Side-chain substitutions in a minibinder against flagellar hook associated protein 2

The target was flagellar hook associated protein 2 from Enterobacteriaceae, with the sequence: MTDATVTVTKDDTKAKEAIKSWVDAYNSLVDTFSSLTKYTAVEPGEEASDKNGALLGDSVVRTIQTGIRAQFANSGSNSAFKTMAEIGITQDGTSGKLKIDDDKLTKVLKDNTAAARELLVGDGKETGITTKIATEVKSYLADDGIIDNAQDNVNATLKSLTKQYLSVSNSIDETVARYKAQFTQLDTMMSKLNNTSSYLTQQFTAMNKS

The starting design was a 64-residue minibinder: MSLRDIAKELIEQLEKTGGHDPTLKLALLKFQLAMLADGAEELEFVFINELGPDSDEERRRRRR

The predicted pose of the binder on its target:
């Protein structure tokens, strides 16, 4: 047991692990932003309907991305450190992801623990870069926040598209029934429509289970 | 215009709109945002409770 040395040695290993975990979560979010904005690319006709075809995802993503990025510029605290780079956390200018200089971070956590705490956590309420980002994120996740509203709008849009699809599908079924005796190849077309409909209905379930 | 042409156009429209899964996109974004906030709470806990003067006093008390 090293209890005598614990009094002299702070548990900077846990702080370093927590910082790494936060950085990993941020970098995963950066990947998510990139993935979501790339999937809004559309066909030429759909490009003219960016106001319609992007649904609500692009606007929501960009608002959140901008709001979070703004928090890096100002910790709002009186830390001796003004930037995360001074504690060994730098931003890749191309990807926007954070990189950790492990040796520099370890040294800062041993030599300047209070200044690192003030930069990142601040008062735990209104100051500190990670604290301010968490406050911003919690406002996005709040009831009737930007995410709730986006989910409601997407759900309403999907319900409307589903109703339109079912209406067209029923009209095709009625017409195919009339032609079935004359055109056996229509069975192939109906199978393709059923496969497309089943695929769209199952996409969330299959991705979560497989 | 034939029924086959109409059905083909329907399939094309479904593929154009069905290539988007905006509900999944929002659920993923929601999850990633929650993970970031959780990480910030863990940072707050560690810096205030594990590295602060109170955590040192608490460890000394447990030592006894």
């Amino acid at each position: 047991m090293t209890d005598a040395t614990v009094t002299v040695t702070k548990d900077d290993t846990k702080a370093k692990e927590a910082i790494k975990s936060w950085v990993d979560a941020y970098n995963s979010l950066v990947d998510t932003f990139s993935s979501l904005t790339k999937y809004t690319a559309v066909e030429p006709g759909e490009e003219a309907s960016d106001k319609n075809g992007a649904l609500l995802g692009d606007s929501v993503v960009r608002t959140i991305q901008t709001g979070i990025r703004a928090q890096f510029a100002n910790s709002g605290s009186n830390s001796a450190f003004k930037t995360m780079a001074e504690i060994g956390i730098t931003q890749d200018g191309t990807s926007g992801k954070l990189k950790i200089d492990d040796d520099k971070l370890t040294k800062v956590l041993k030599d300047n623990t209070a200044a690192a705490r003030e930069l990142l956590v601040g008062d735990g309420k209104e100051t500190g870069i990670t604290t301010k980002i968490a406050t911003e994120v919690k406002s996005y996740l709040a009831d009737d926040g930007i995410i709730d509203n986006a989910q409601d709008n997407v759900n309403a849009t999907l319900k409307s598209l589903t109703k339109q699809y079912l209406s067209v599908s029923n009209s095709i079924d009625e017409t195919v029934a009339r032609y079935k005796a004359q055109f056996t190849q229509l069975d192939t077309m109906m199978s393709k429509l059923n496969n497309t409909s089943s695929y769209l209905t199952q996409q969330f379930t299959a991705m979560n289970k497989s | 215009m034939s029924l086959r042409d109409i059905a083909k156009e329907l399939i094309e429209q479904l593929e154009k709109t069905g290539g988007h899964d905006p509900t999944l996109k929002l659920a993923l974004l929601k999850f990633q945002l929650a993970m970031l906030a959780d990480g910030a709470e863990e940072l707050e806990f560690v810096f205030i409770n594990e590295l602060g003067p109170d955590s040192d006093e608490e460890r000394r008390r447990r030592r006894r």

All structures and binding outcomes described here were computed rather than measured.

The first variant combined M35N and F47W in the binder's second helix. M35 had only grazed target A25, whereas F47 had packed against target A15, I19, L109, R117 and V121. In the prediction, the variant looked like neither a better nor a worse binder than its parent, the starting design. N35 stayed marginal, and W47 traded target I19 and V121 for T113 and A116 as the pose shifted. Gains and losses may have cancelled, and neither substitution was kept.

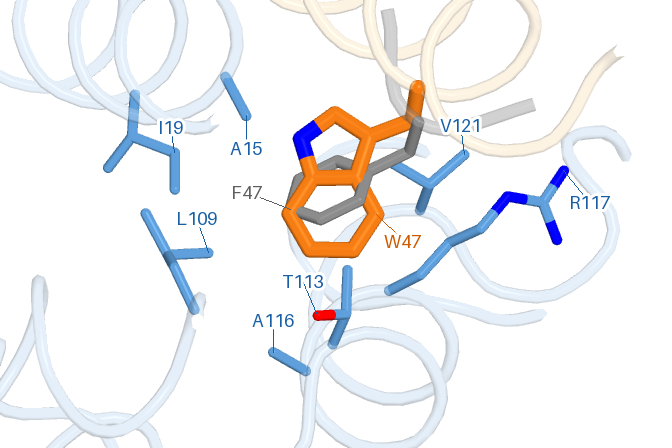
F47W among target A15, I19, L109, T113 and R117, with the old side chain gray, the new one orange and target residues blue. Only one of the repeated predictions is pictured each time, with dashes for its possible hydrogen bonds; only those that persist from model to model count as bonds in the text.

G39A and L43M were made together in the same helix. G39 had scarcely reached target W22, while L43 had lain against A18, I19, W22 and T130. When binding was assessed, the variant was predicted to bind more strongly, and it became the parent. A39 now rested on W22, M43 additionally reached target L120 and V121, and binder V46 gained target A18. An added methyl group and a longer, flexible side chain plausibly filled this hydrophobic surface better, although neither substitution could be credited alone.

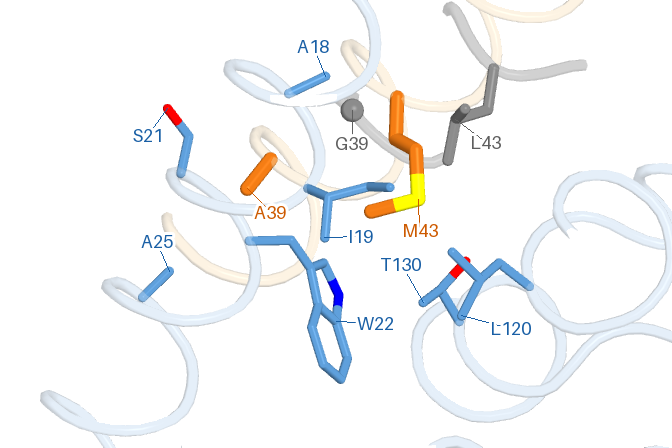
G39A and L43M near target A18, I19, W22, L120 and T130, with the old binder laid onto the new pose.

The next variant paired Q32K with A40H. Binder Q32 had hydrogen-bonded to target S28 and T32 and touched L29, while A40 had brushed W22, T130 and A134. Introduced into the parent, the pair roughly preserved predicted binding and was not retained. K32 lost the hydrogen bond to T32, while H40 formed one to T130 and packed against T131 and A134. Binder K30 gained a salt bridge to target D148, but binder L33 lost target I147, suggesting an even exchange.

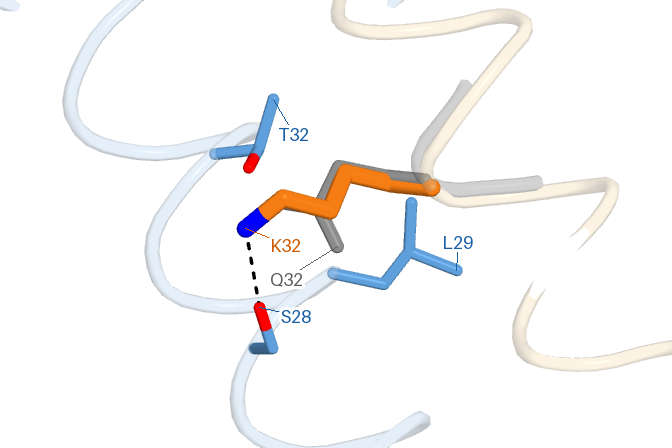
Q32K beside target S28, L29 and T32.

A40H alone replaced the alanine lying lightly against target W22, T130 and A134. This sequence was computed to bind with much the same tightness, so the parent stood. The histidine hydrogen-bonded to both the backbone and side chain of T130, but binder Q32 lost its bond to target S28, and L33 again left target I147. Those losses, or the cost of desolvating histidine, may have absorbed the benefit.

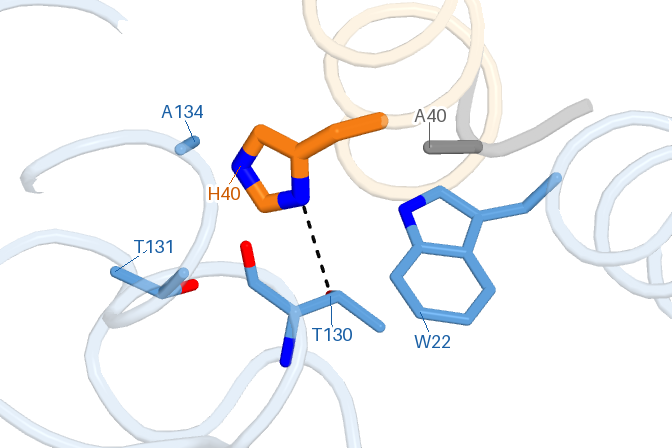
A40H beside target W22, T130, T131 and A134.

T23Q altered a residue early in the second helix that had skimmed target V154, N155 and L158. By prediction, the variant probably bound as strongly as the parent, and it was set aside. Q23 packed against V154 and hydrogen-bonded to N155, but such a bond may merely have replaced one to water.

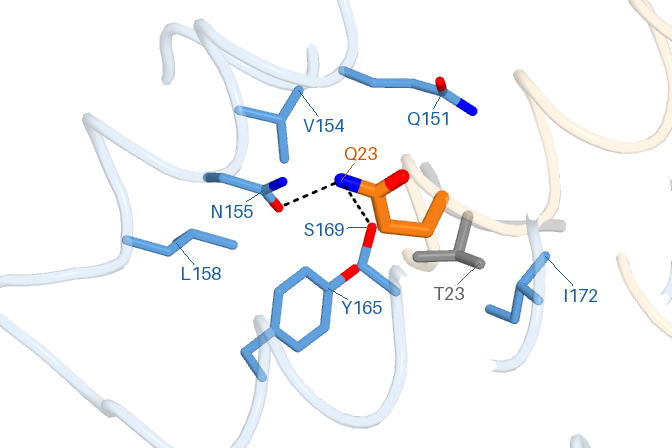
T23Q near target Q151, V154, N155 and L158.

G52D changed a binder loop residue with no lasting target contact. The modelled variant looked neither better nor worse than the parent and was not kept. The aspartate also found no partner, which probably explained the indifference.

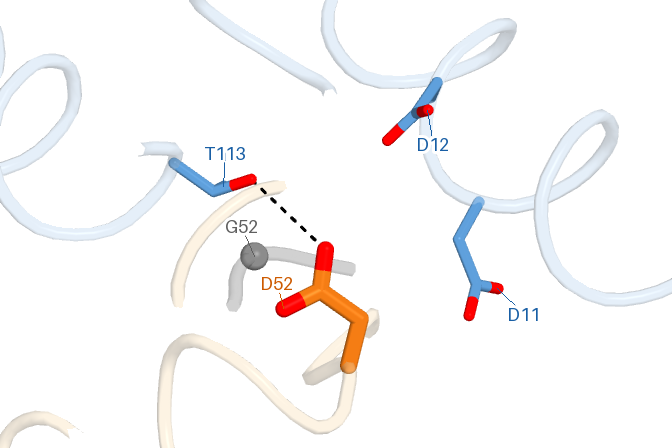
G52D near target D11, D12 and T113, with the old binder laid onto the new pose.

Q32K by itself replaced the glutamine that had engaged target S28, L29 and T32. On assessment, it was predicted to bind about as strongly as the parent and was not adopted. Lysine kept the S28 hydrogen bond and the packing against L29 and T32. That apparently sufficed, although the T32 bond and the contact of binder L33 with target I147 were lost.

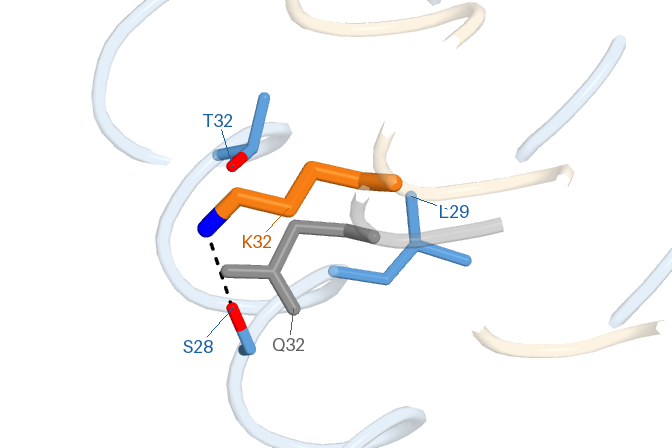
Q32K with target S28, L29 and T32.

D38E lengthened an acidic second-helix residue that had no consistent contact with the target. Placed in the parent, it left predicted binding essentially unchanged and was dropped. E38 was similarly unengaged, so the extra methylene presumably had nothing to act on.

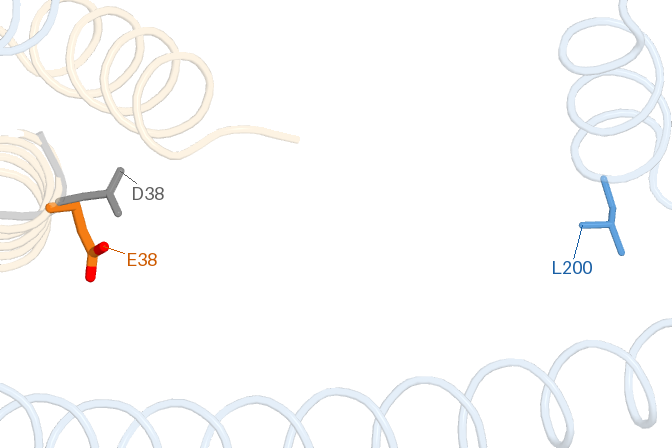
D38E near target L200.

F31V replaced an aromatic residue of the second helix that had lacked any stable target contact. The sequence containing it was predicted to bind more tightly and became the parent. The pose shifted, yet V31 only grazed target L200, too little to explain the gain. Removing the bulky ring may have let that target helix settle closer.

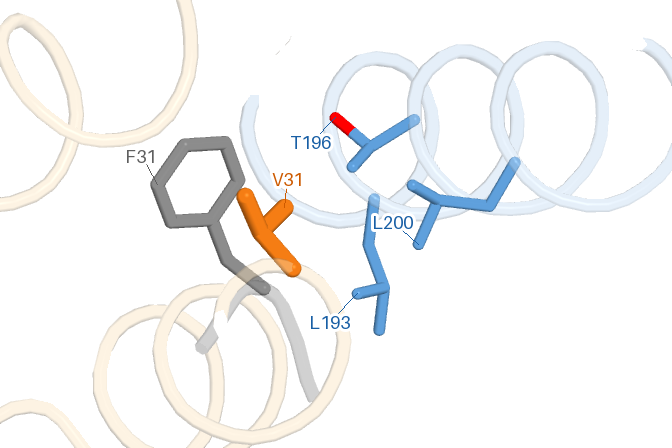
F31V near target L193, T196 and L200.

P22A replaced a proline early in the second helix that had packed against target V154. In the model, the variant probably bound less strongly, and it was rejected. A22 still met V154, but binder L26 lost that residue, Q32 lost its hydrogen bond to target T32, and L33 lost target I147. New contacts from binder L3, L14 and K30 apparently did not compensate. Proline's rigidity may have held the helix in register.

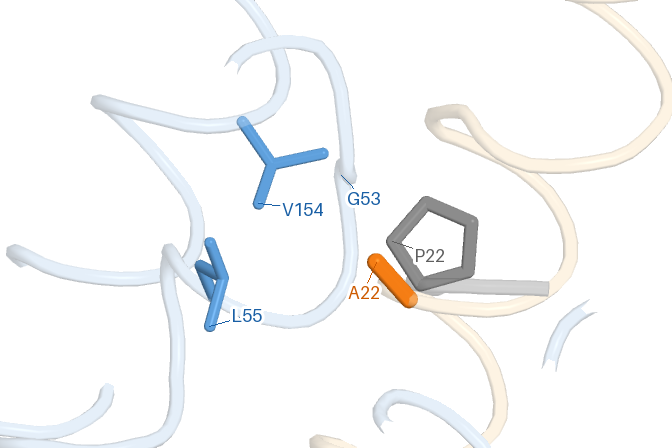
P22A near target G53, L55 and V154.

A40H was then combined with E50I. In this parent, A40 had rested on target T130, and E50, late in the second helix, had formed a salt bridge with target K14. The predicted complex looked no better or worse, and neither substitution was carried forward. H40 again hydrogen-bonded to T130, I50 exchanged K14 for packing against target D11, and binder F47 lost target A15. The histidine's bonds again seemed to bring little net benefit.

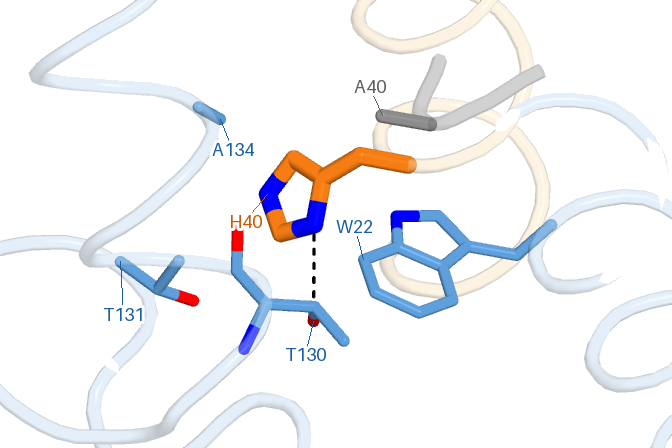
A40H with target W22, T130, T131 and A134.

A37V enlarged a mid-helix alanine that had just reached target V137. Its computed binding was about as strong as that of the parent, which was retained. Valine packed against V137 and K138, so there appeared to be room for a branched side chain, though little reward.

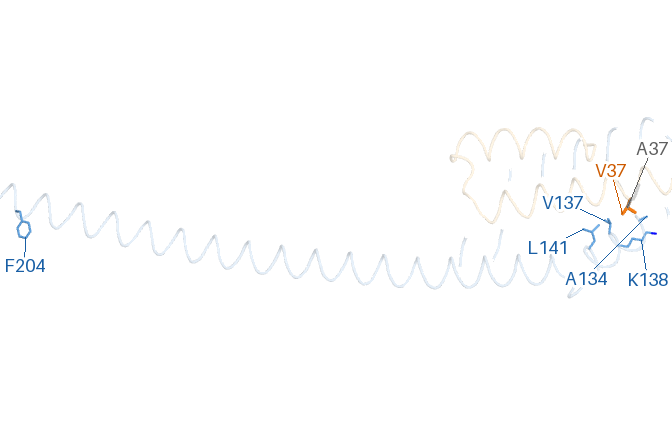
A37V near target A134, V137, K138 and L141.

E50I alone removed the glutamate paired with target K14. Built into the parent, the substitution preserved predicted binding and was not kept. Isoleucine again lay against target D11, suggesting that the salt bridge contributed little or that the new packing made up for it.

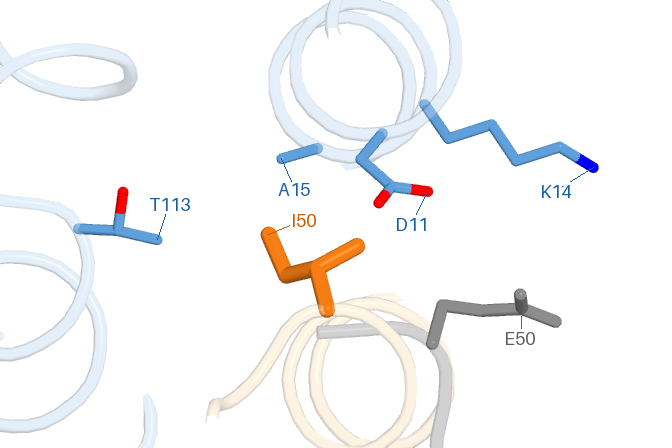
E50I near target D11, K14, A15 and T113.

E44H replaced a second-helix glutamate that had leaned on target V121. This sequence was predicted to bind with similar tightness, and the parent remained. H44 kept V121 and added target G124, while binder K30 paired with target D148. That salt bridge had also appeared in neutral and weaker variants, so it seemed not to be decisive.

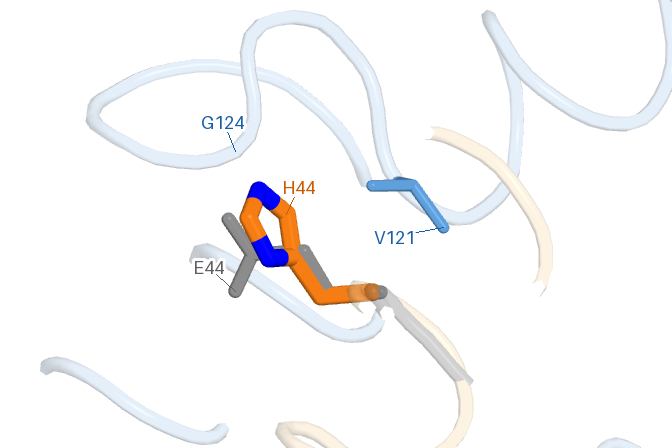
E44H beside target V121 and G124.

A40L put a larger hydrophobic residue where alanine had touched target T130. By computation, the variant probably bound as strongly as the parent, and it was not adopted. Leucine reached target W22, T130, I133 and A134, but binder L36 exchanged W22 for V137, and Q32 lost target L29. The added bulk seemed mainly to redistribute packing.

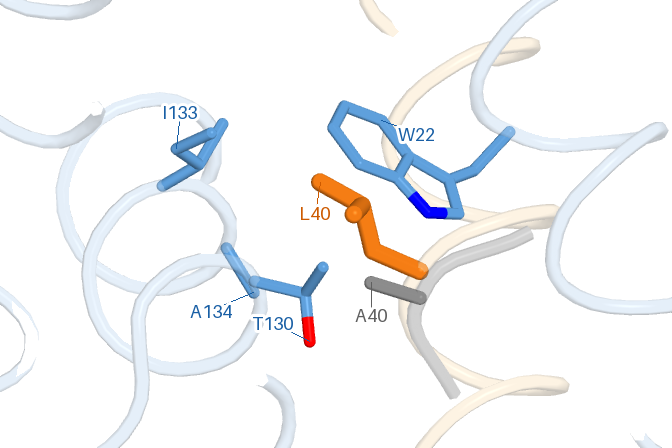
A40L among target W22, T130, I133 and A134.

I48M changed a second-helix residue without a persistent target contact. In the prediction it looked like neither a better nor a worse binder, and it was left out. Methionine reached target V121 and D123, perhaps too peripherally to bury much surface.

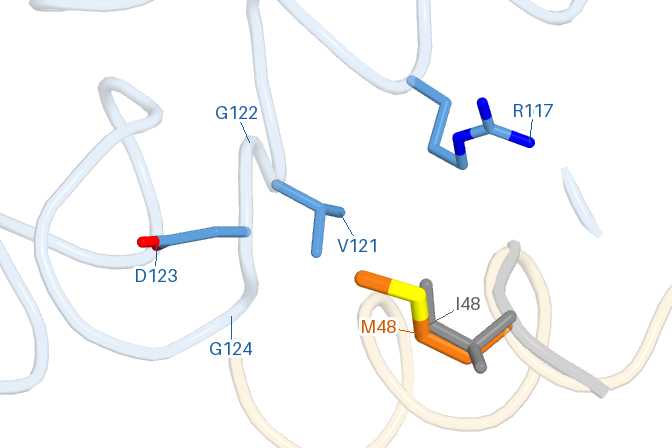
I48M near target R117, V121 and D123.

G52D was made again in the current parent, where the loop glycine still had no regular target partner. Binding was predicted to be about as strong as before, and the substitution was not retained. The pose shifted, but D52 remained unengaged, consistent with a position outside the interface.

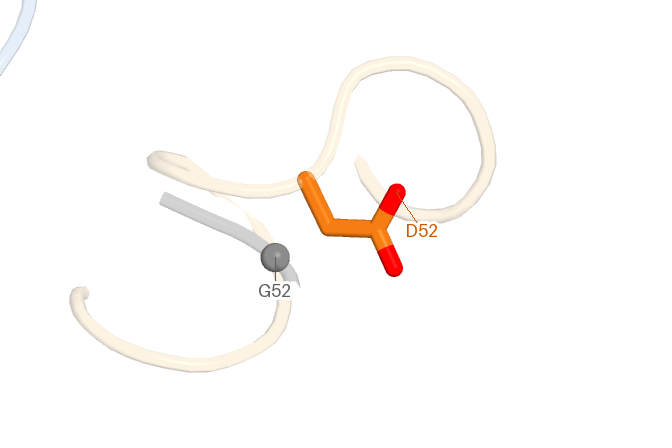
G52D, with no target residue close enough to be drawn.

The best design overall carried F31V, G39A and L43M. It was predicted to bind better than the starting design, with a confidently modelled interface, and had the sequence: MSLRDIAKELIEQLEKTGGHDPTLKLALLKVQLAMLADAAEEMEFVFINELGPDSDEERRRRRR

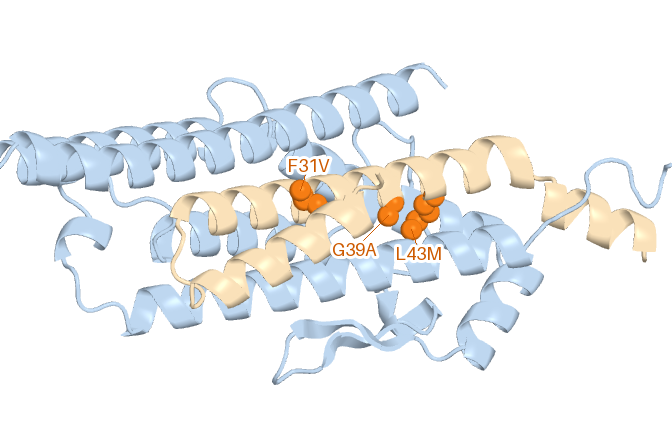
The whole final complex, with the target pale blue, the binder pale orange and side chains that differ from the start as orange spheres.

Taken together, the predictions favored a long binder helix with a largely hydrophobic face. At one end, binder P22 and L26 met target V154, while L29 and L33 shared target I147 and Q32 hydrogen-bonded to target T32. Further along, binder L36, A39 and M43 gathered around target W22, and F47 covered target A15, I19, L109 and V121. Several of these positions were never varied, so their importance was inferred from contacts alone. The best design also set binder I6, T23, A34 and D38 against target Y199, L193, F204 and M207, respectively.

The preferred binder side chains were a small alanine at 39 together with a flexible methionine at 43, valine rather than phenylalanine at 31, and proline at 22. Replacing that proline with alanine was the change to avoid. New hydrogen-bonding groups at 23 or 40, extra bulk at 37 or 40, longer reach at 48, and altered charge at 32, 44, 50 or 52 were tolerated without predicted benefit, so additional contacts alone were a poor guide to improvement.